A helical minibinder against ubiquitin-related modifier 1 homolog

The starting design was an 80-residue helical minibinder that laid its second and third helices against the target, ubiquitin-related modifier 1 homolog.

Starting design: QSDFDDEEDELAFLAVRIRSRFPGREARELKKQARKLRSFRQKIIAIAKDNPETRRQLEKIYRKTYARFRAEVRAVEARQ

Target: MVWVYLQFSGGLETLFDNVKSHKVDIPSKKPDRTTVKSVVSYIQKKMLKKNPEMFLKGKELRPGILVLINDIDWELGGKEECIVESNDVVLFLSTLHGG

Co-folded model of the target and the binder:
Amino acid sequence: MVWVYLQFSGGLETLFDNVKSHKVDIPSKKPDRTTVKSVVSYIQKKMLKKNPEMFLKGKELRPGILVLINDIDWELGGKEECIVESNDVVLFLSTLHGG
Amino acid sequence: QSDFDDEEDELAFLAVRIRSRFPGREARELKKQARKLRSFRQKIIAIAKDNPETRRQLEKIYRKTYARFRAEVRAVEARQ
């Protein structure tokens, strides 16, 4: 198990009853290989109830959502393949805000 | 503050300065980090003006990350 803080902003918090930060345990058979992809799968299966299209396009994260791991853009670590470790803060932030 | 978009691109200057001060692999890794932070800043600038809460949040994160990076560069300089 790897535990992380999941944070949602830019309107994404509305998918989770406006709770902005969630401490969660991510199931993993190989904790040293727990990735952002694993986190997204957890969110899809255990946390998303309504309006999943605001978060996902198919099984992938919707374009226009920024992902920061401990304030670092996930593109620095390989996007979906970025390794997450216990005590990490993973921020999902929607940049697609219509007026 | 609205001048985030208009600020001089200090990361470009810092990347050049890093290369001139640190030879080899260490300089390349710091330069790579500087350029990726610059790319992150460009993403923030591209966000539409009608999303000021998101921009403000990301600007704060960028400035914190930039400060940590500058401190890393200074720490590397002190070890030379």

The binder's Phe40, Leu58 and Ile61 covered exposed leucines on the target's strands, among them Leu66, Leu68 and Leu93. Beside this patch, the target's acidic Asp71, Asp73 and Glu75 paired with the binder's Lys43, Lys64 and Arg68. All structures and binding effects here were computed, not measured, and may be mistaken.

In round 1, Lys43→Asn/Asn51→Ala made predicted binding much weaker. Lys43 had formed salt bridges with the target's Asp73 and Glu75, and Asn51 had rested on its His97. The variant could not be placed reliably, perhaps because a short, neutral asparagine cannot replace those charge pairs.

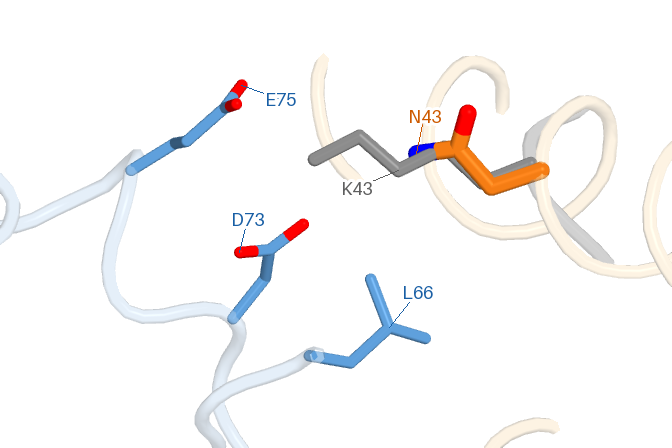
Lys43→Asn overlaid on the earlier pose near target Leu66, Asp73 and Glu75, with the old side chain gray, the new one orange and target residues blue. The close-ups each come from a single predicted structure, whose polar contacts are dashed; some don't hold up in repeat predictions, and the text doesn't count them.

In round 2, Phe40→Gln/Thr54→Leu/Gln57→Glu weakened predicted affinity. The original residues had covered the target's Leu68 and Leu93 and hydrogen-bonded to its Ser9. No dependable pose emerged, but removing the ring from Leu68 with nothing in its place may have been the cost.

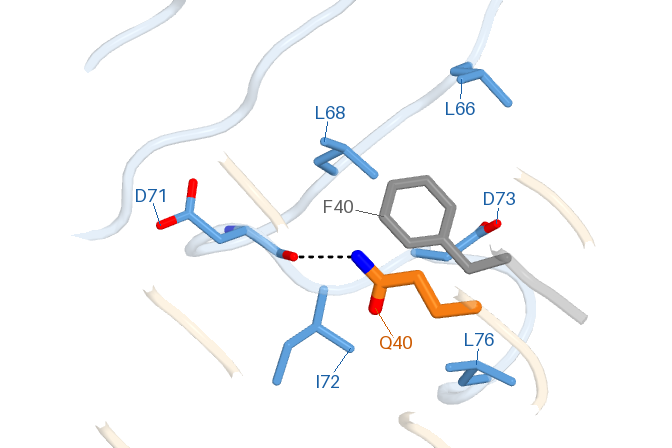
Phe40→Gln near target Leu68, Asp71 and Asp73.

The Phe40→Gln/Ile44→Phe form of round 3 was predicted to perform far better than the running best, and replaced it. Gln40 hydrogen-bonded to the target's backbone at Asp71 and Asp73, while Phe44 lay on its Leu66 and Leu68, where Ile44 had made no lasting contact. Given round 2, the pair probably worked together, the new ring covering the leucines and leaving position 40 free to satisfy the polar loop.

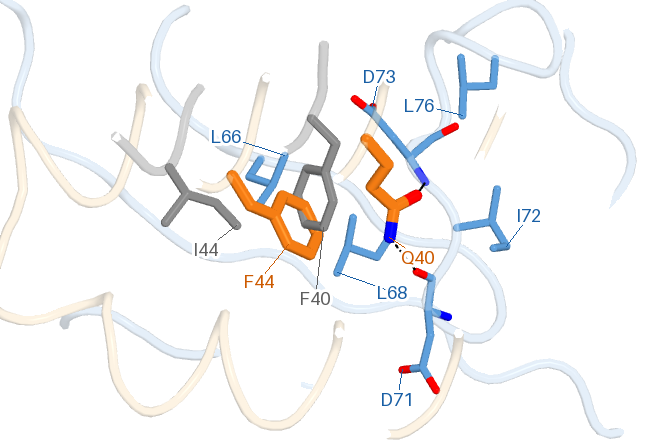
Phe40→Gln/Ile44→Phe with target Leu66, Leu68, Asp71 and Asp73.

In round 4, Ser39→Lys/Lys64→Arg/Thr65→Ala strengthened predicted binding and was carried forward. Lys39 reached the target's Leu76, which serine had only grazed. Arg64 kept the salt bridge to the target's Asp71 and also lay against it, while Ala65 touched that aspartate as threonine had. The added packing may explain the gain, though no mutation was isolated.

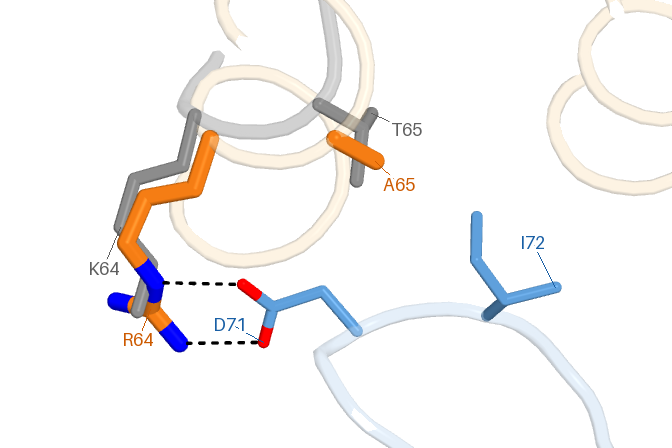
Thr65→Ala/Lys64→Arg beside target Asp71 and Ile72.

Round 5, Lys43→Trp/Ile47→Leu/Glu53→Trp, lowered the computed affinity. Trp53 traded contact with the target's Leu96 for its Gly10, Leu93 and terminal glycines, and Leu47 still met its Leu66. Trp43, however, merely leaned on the target's Glu75, and the lost salt bridges probably outweighed the new surface.

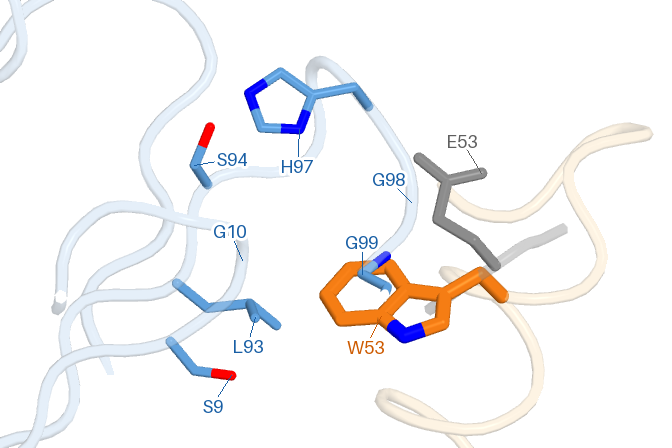
Glu53→Trp with target Gly10, Leu93, Gly98 and Gly99.

The Gln40→Tyr/Lys43→Arg form of round 6 fared far worse in prediction than the running best, and had no trustworthy pose. Arginine preserved the charge facing the target's Asp73 and Glu75, so I suspect the loss of Gln40's backbone hydrogen bonds, although arginine's shape may also have fitted poorly.

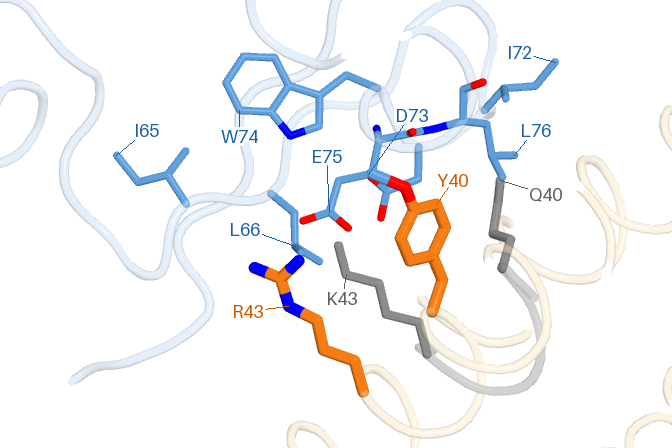
Gln40→Tyr/Lys43→Arg near target Ile72, Asp73 and Glu75.

In round 7, Asp5→Arg/Lys36→Gly/Gln57→Glu made modelled binding stronger and became the running best. Position 5 stayed clear of the target, Gly36 gave up most of lysine's contact with the target's Leu76, and Glu57 met its Ser9 and Leu93 just as glutamine had. A carboxylate can accept a strong hydrogen bond from serine, but the contacts did not explain the gain.

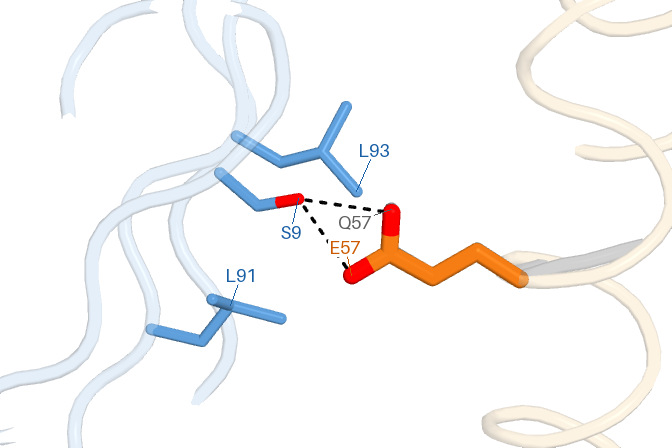
Gln57→Glu with target Ser9, Leu91 and Leu93.

Round 8, Gly36→Gln/Phe44→Tyr/Ile61→Leu, sharply reduced predicted affinity. Gln36 regained the target's Leu76, but Tyr44 sat on its Leu66 instead of Leu68, and Leu61 exchanged its Asp71 for Leu91. Even these conservative changes seem to have disturbed the fit at the centre of the interface.

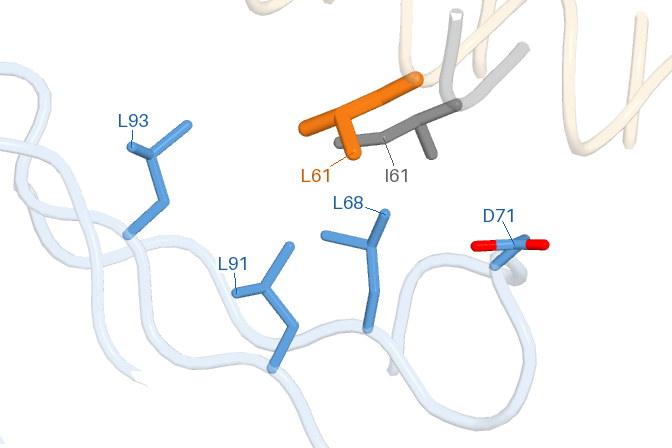
Ile61→Leu among target Leu68, Asp71, Leu91 and Leu93.

The Glu8→Ala/Asp50→Ala/Thr54→Leu form of round 9 was predicted to be on a par with the running best, and was not kept. Position 8 lay away from the target, and Asp50 had only brushed its His97. Leu54 settled on the target's Leu93 and Thr95 more fully than threonine had, with no evident net benefit.

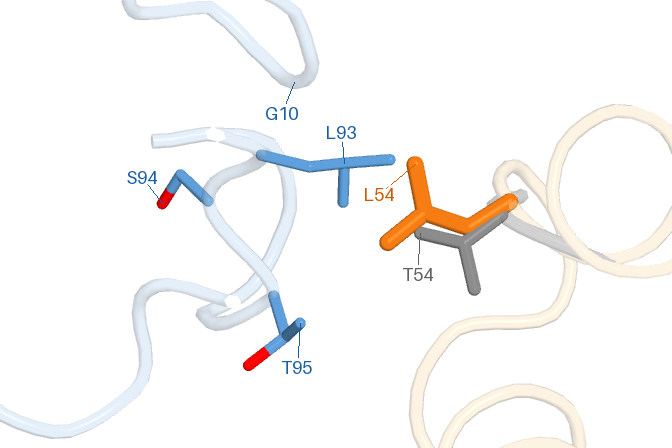
Thr54→Leu beside target Leu93 and Thr95.

In round 10, Gln40→His/Leu58→Lys/Arg64→Tyr made computed binding much weaker, leaving the pose uncertain. The mutations removed the amide that bonded to the target's loop, put a charge near its Leu66 and Leu93, and took away a salt bridge to its Asp71. Any of these could have been responsible.

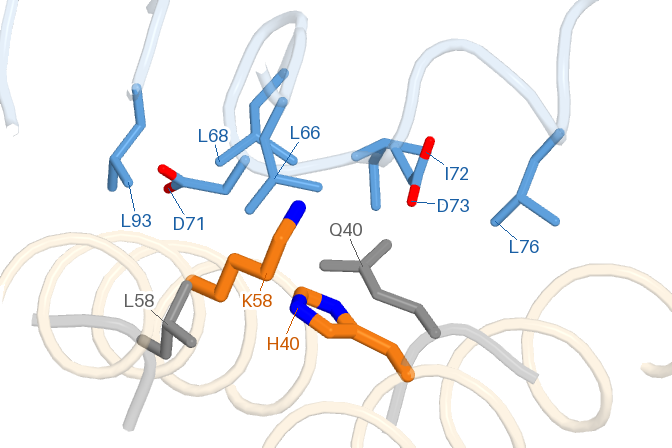
Gln40→His/Leu58→Lys overlaid on the earlier pose near target Leu66, Asp71, Asp73 and Leu93.

Round 11, Phe44→Ala/Asn51→Gln/Ala65→Ile, weakened predicted affinity. Gln51 bonded to the target's backbone at Ser94 and Leu96, where asparagine had used Leu96 and His97, and Ile65 added contact with the target's Ile72. Ala44 was too small to reach the target's Leu68, which seems the likeliest cost.

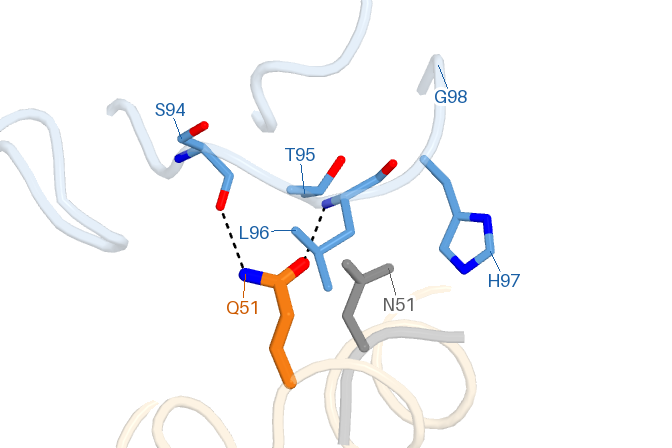
Asn51→Gln along target Ser94, Thr95, Leu96 and His97.

The Glu57→His/Ile61→Tyr/Arg68→Trp form of round 12 was computed to perform far worse than the running best. His57 lost the hydrogen bond to the target's Ser9, and Tyr61 left its Asp71 for Leu91. Trp68 kept neither arginine's salt bridge to that aspartate nor its bond to the target's Asn70 backbone. Rings were apparently poor substitutes for these polar links.

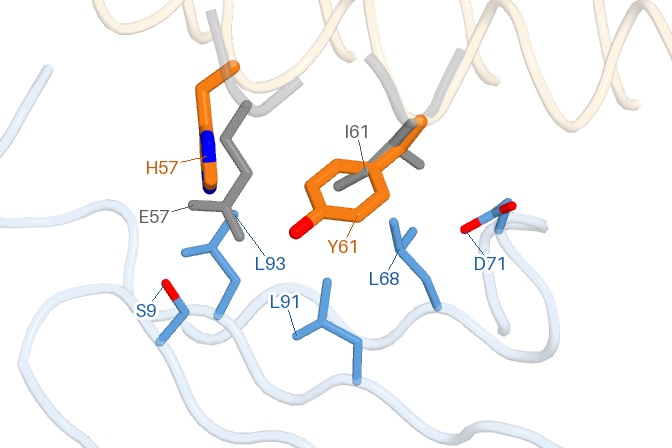
Ile61→Tyr/Glu57→His with target Ser9, Leu68, Asp71 and Leu91.

In round 13, Gln40→Met/Asn51→Glu/Glu57→Pro made predicted binding weaker. Met40 still lay on the target's Ile72 and Asp73 but could not bond to the backbone. Glu51 lost the target's His97, and Pro57, which also risks kinking the helix, lost its Ser9 and Leu93. Each gave up hydrogen bonding, plausibly the shared cause.

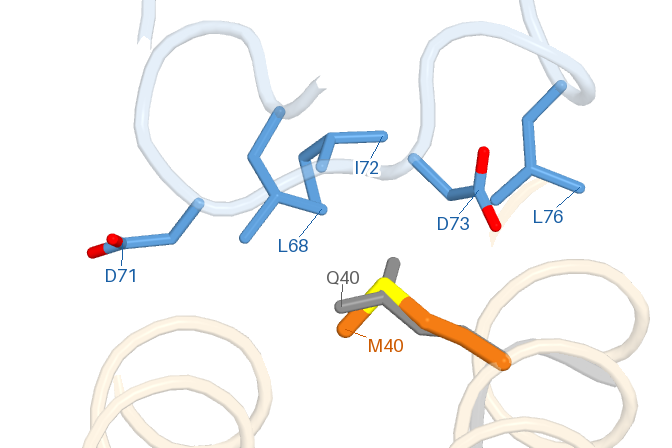
Gln40→Met beside target Asp71, Ile72 and Asp73.

Round 14, Lys43→Leu/Ile61→Leu/Arg64→Lys, greatly lowered modelled affinity. Lys64 preserved arginine's contacts with the target's Asp71, but Leu43 forfeited the salt bridges to its Asp73 and Glu75, and Leu61 again moved from Asp71 to Leu91. Those two are the more likely causes.

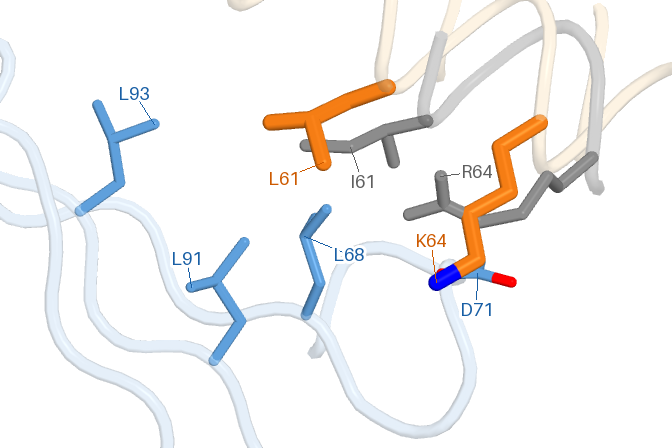
Ile61→Leu/Arg64→Lys with target Leu68, Asp71 and Leu91.

The Gly36→Tyr/Phe44→Ile/Ile47→Met form of round 15 fell far below the running best in predicted binding. Tyr36 picked up the target's Glu75 and Leu76, and Met47 added its Thr95 while keeping Leu66. Ile44 failed to hold the target's Leu68, suggesting that extra contact at the edges could not replace the central ring.

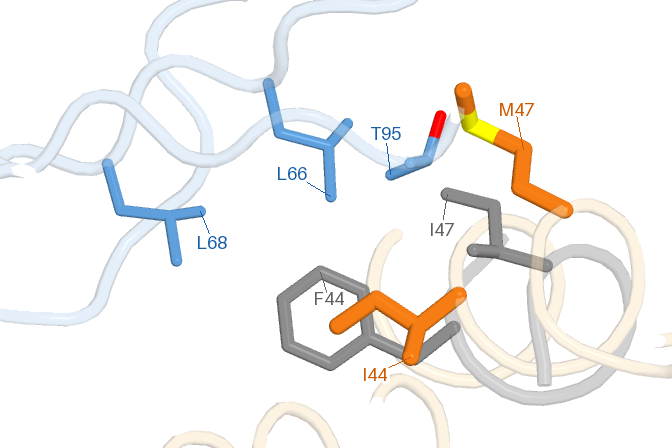
Ile47→Met/Phe44→Ile with target Leu66, Leu68 and Thr95.

In round 16, Gln40→Leu/Glu57→Asn/Arg64→Pro made predicted binding much weaker, and no convincing pose was found. Leucine could not hydrogen-bond to the target's loop, asparagine may have been too short for its Ser9, and proline removed a charge partner of its Asp71 while probably distorting the third helix.

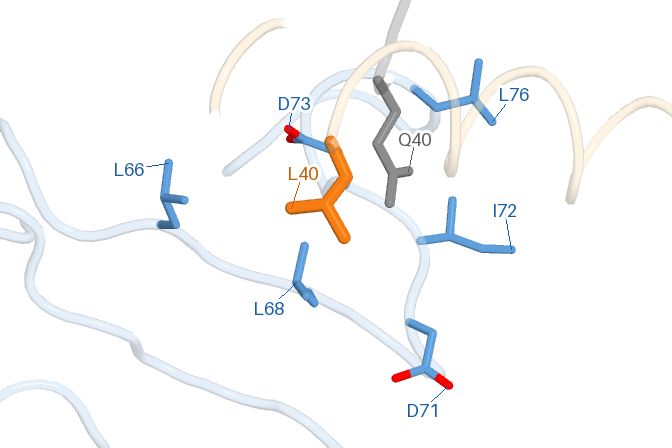
Gln40→Leu near target Asp71, Ile72 and Asp73.

Round 17, Leu37→Tyr/Arg64→Ser, greatly weakened predicted affinity. Tyr37 pressed on the target's Ile72, which leucine had scarcely reached. Ser64 offered only a hydrogen bond to the target's Asp71 in place of a salt bridge and packing. The lost charge is a reasonable explanation, though tyrosine's bulk may have contributed.

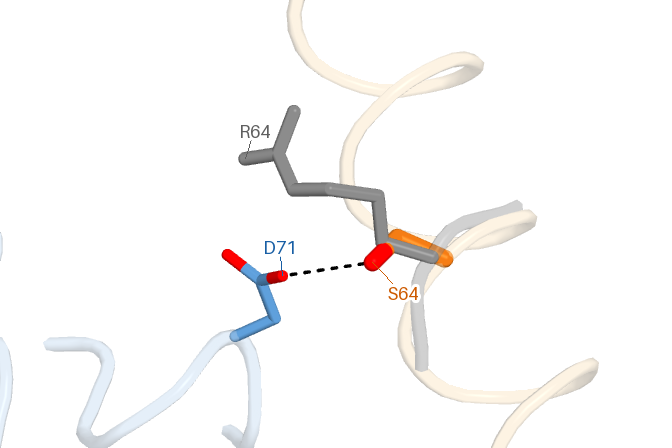
Arg64→Ser facing target Asp71.

The best design overall came from round 7 and carried Asp5→Arg/Lys36→Gly/Ser39→Lys/Phe40→Gln/Ile44→Phe/Gln57→Glu/Lys64→Arg/Thr65→Ala. It was predicted to bind far better than the start, with a confidently modelled interface.

Final design: QSDFRDEEDELAFLAVRIRSRFPGREARELKKQARGLRKQRQKFIAIAKDNPETRRELEKIYRRAYARFRAEVRAVEARQ

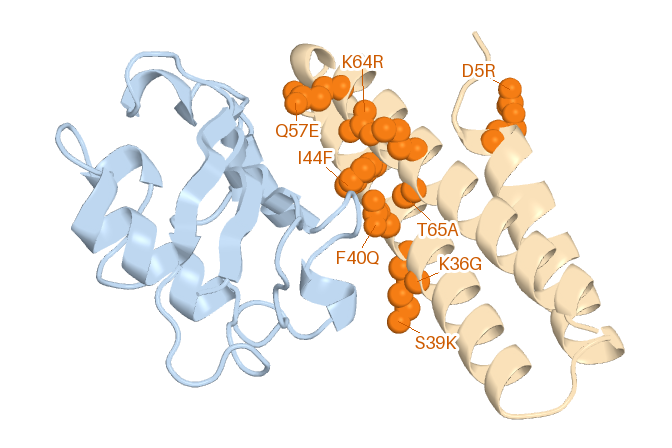
The final complex, with the target pale blue, the binder pale orange and side chains that differ from the start as orange spheres.

Since mutations always came in groups, the preferences at single positions are inferences. The predictions favor a snug hydrophobic centre, with the binder's Phe44 and Ile61 on the target's Leu68 and the binder's Ile47 on its Leu66. Along the target's acidic stretch, they favor glutamine at binder position 40 for the loop backbone, lysine at 43 for Asp73 and Glu75, and positive side chains at 64 and 68 for Asp71, with Ala65 alongside. On the other flank, the binder's Asn51 bonded to the backbone of the target's tail, and its Glu57 to the target's Ser9.

The predictions argue against removing those charges, replacing Gln40 with a hydrophobic or aromatic residue, changing Phe44 or Ile61 even conservatively, and putting proline in the third helix. Extra bulk at binder positions 36, 37, 53 and 54 added contacts, but never came with better predicted binding.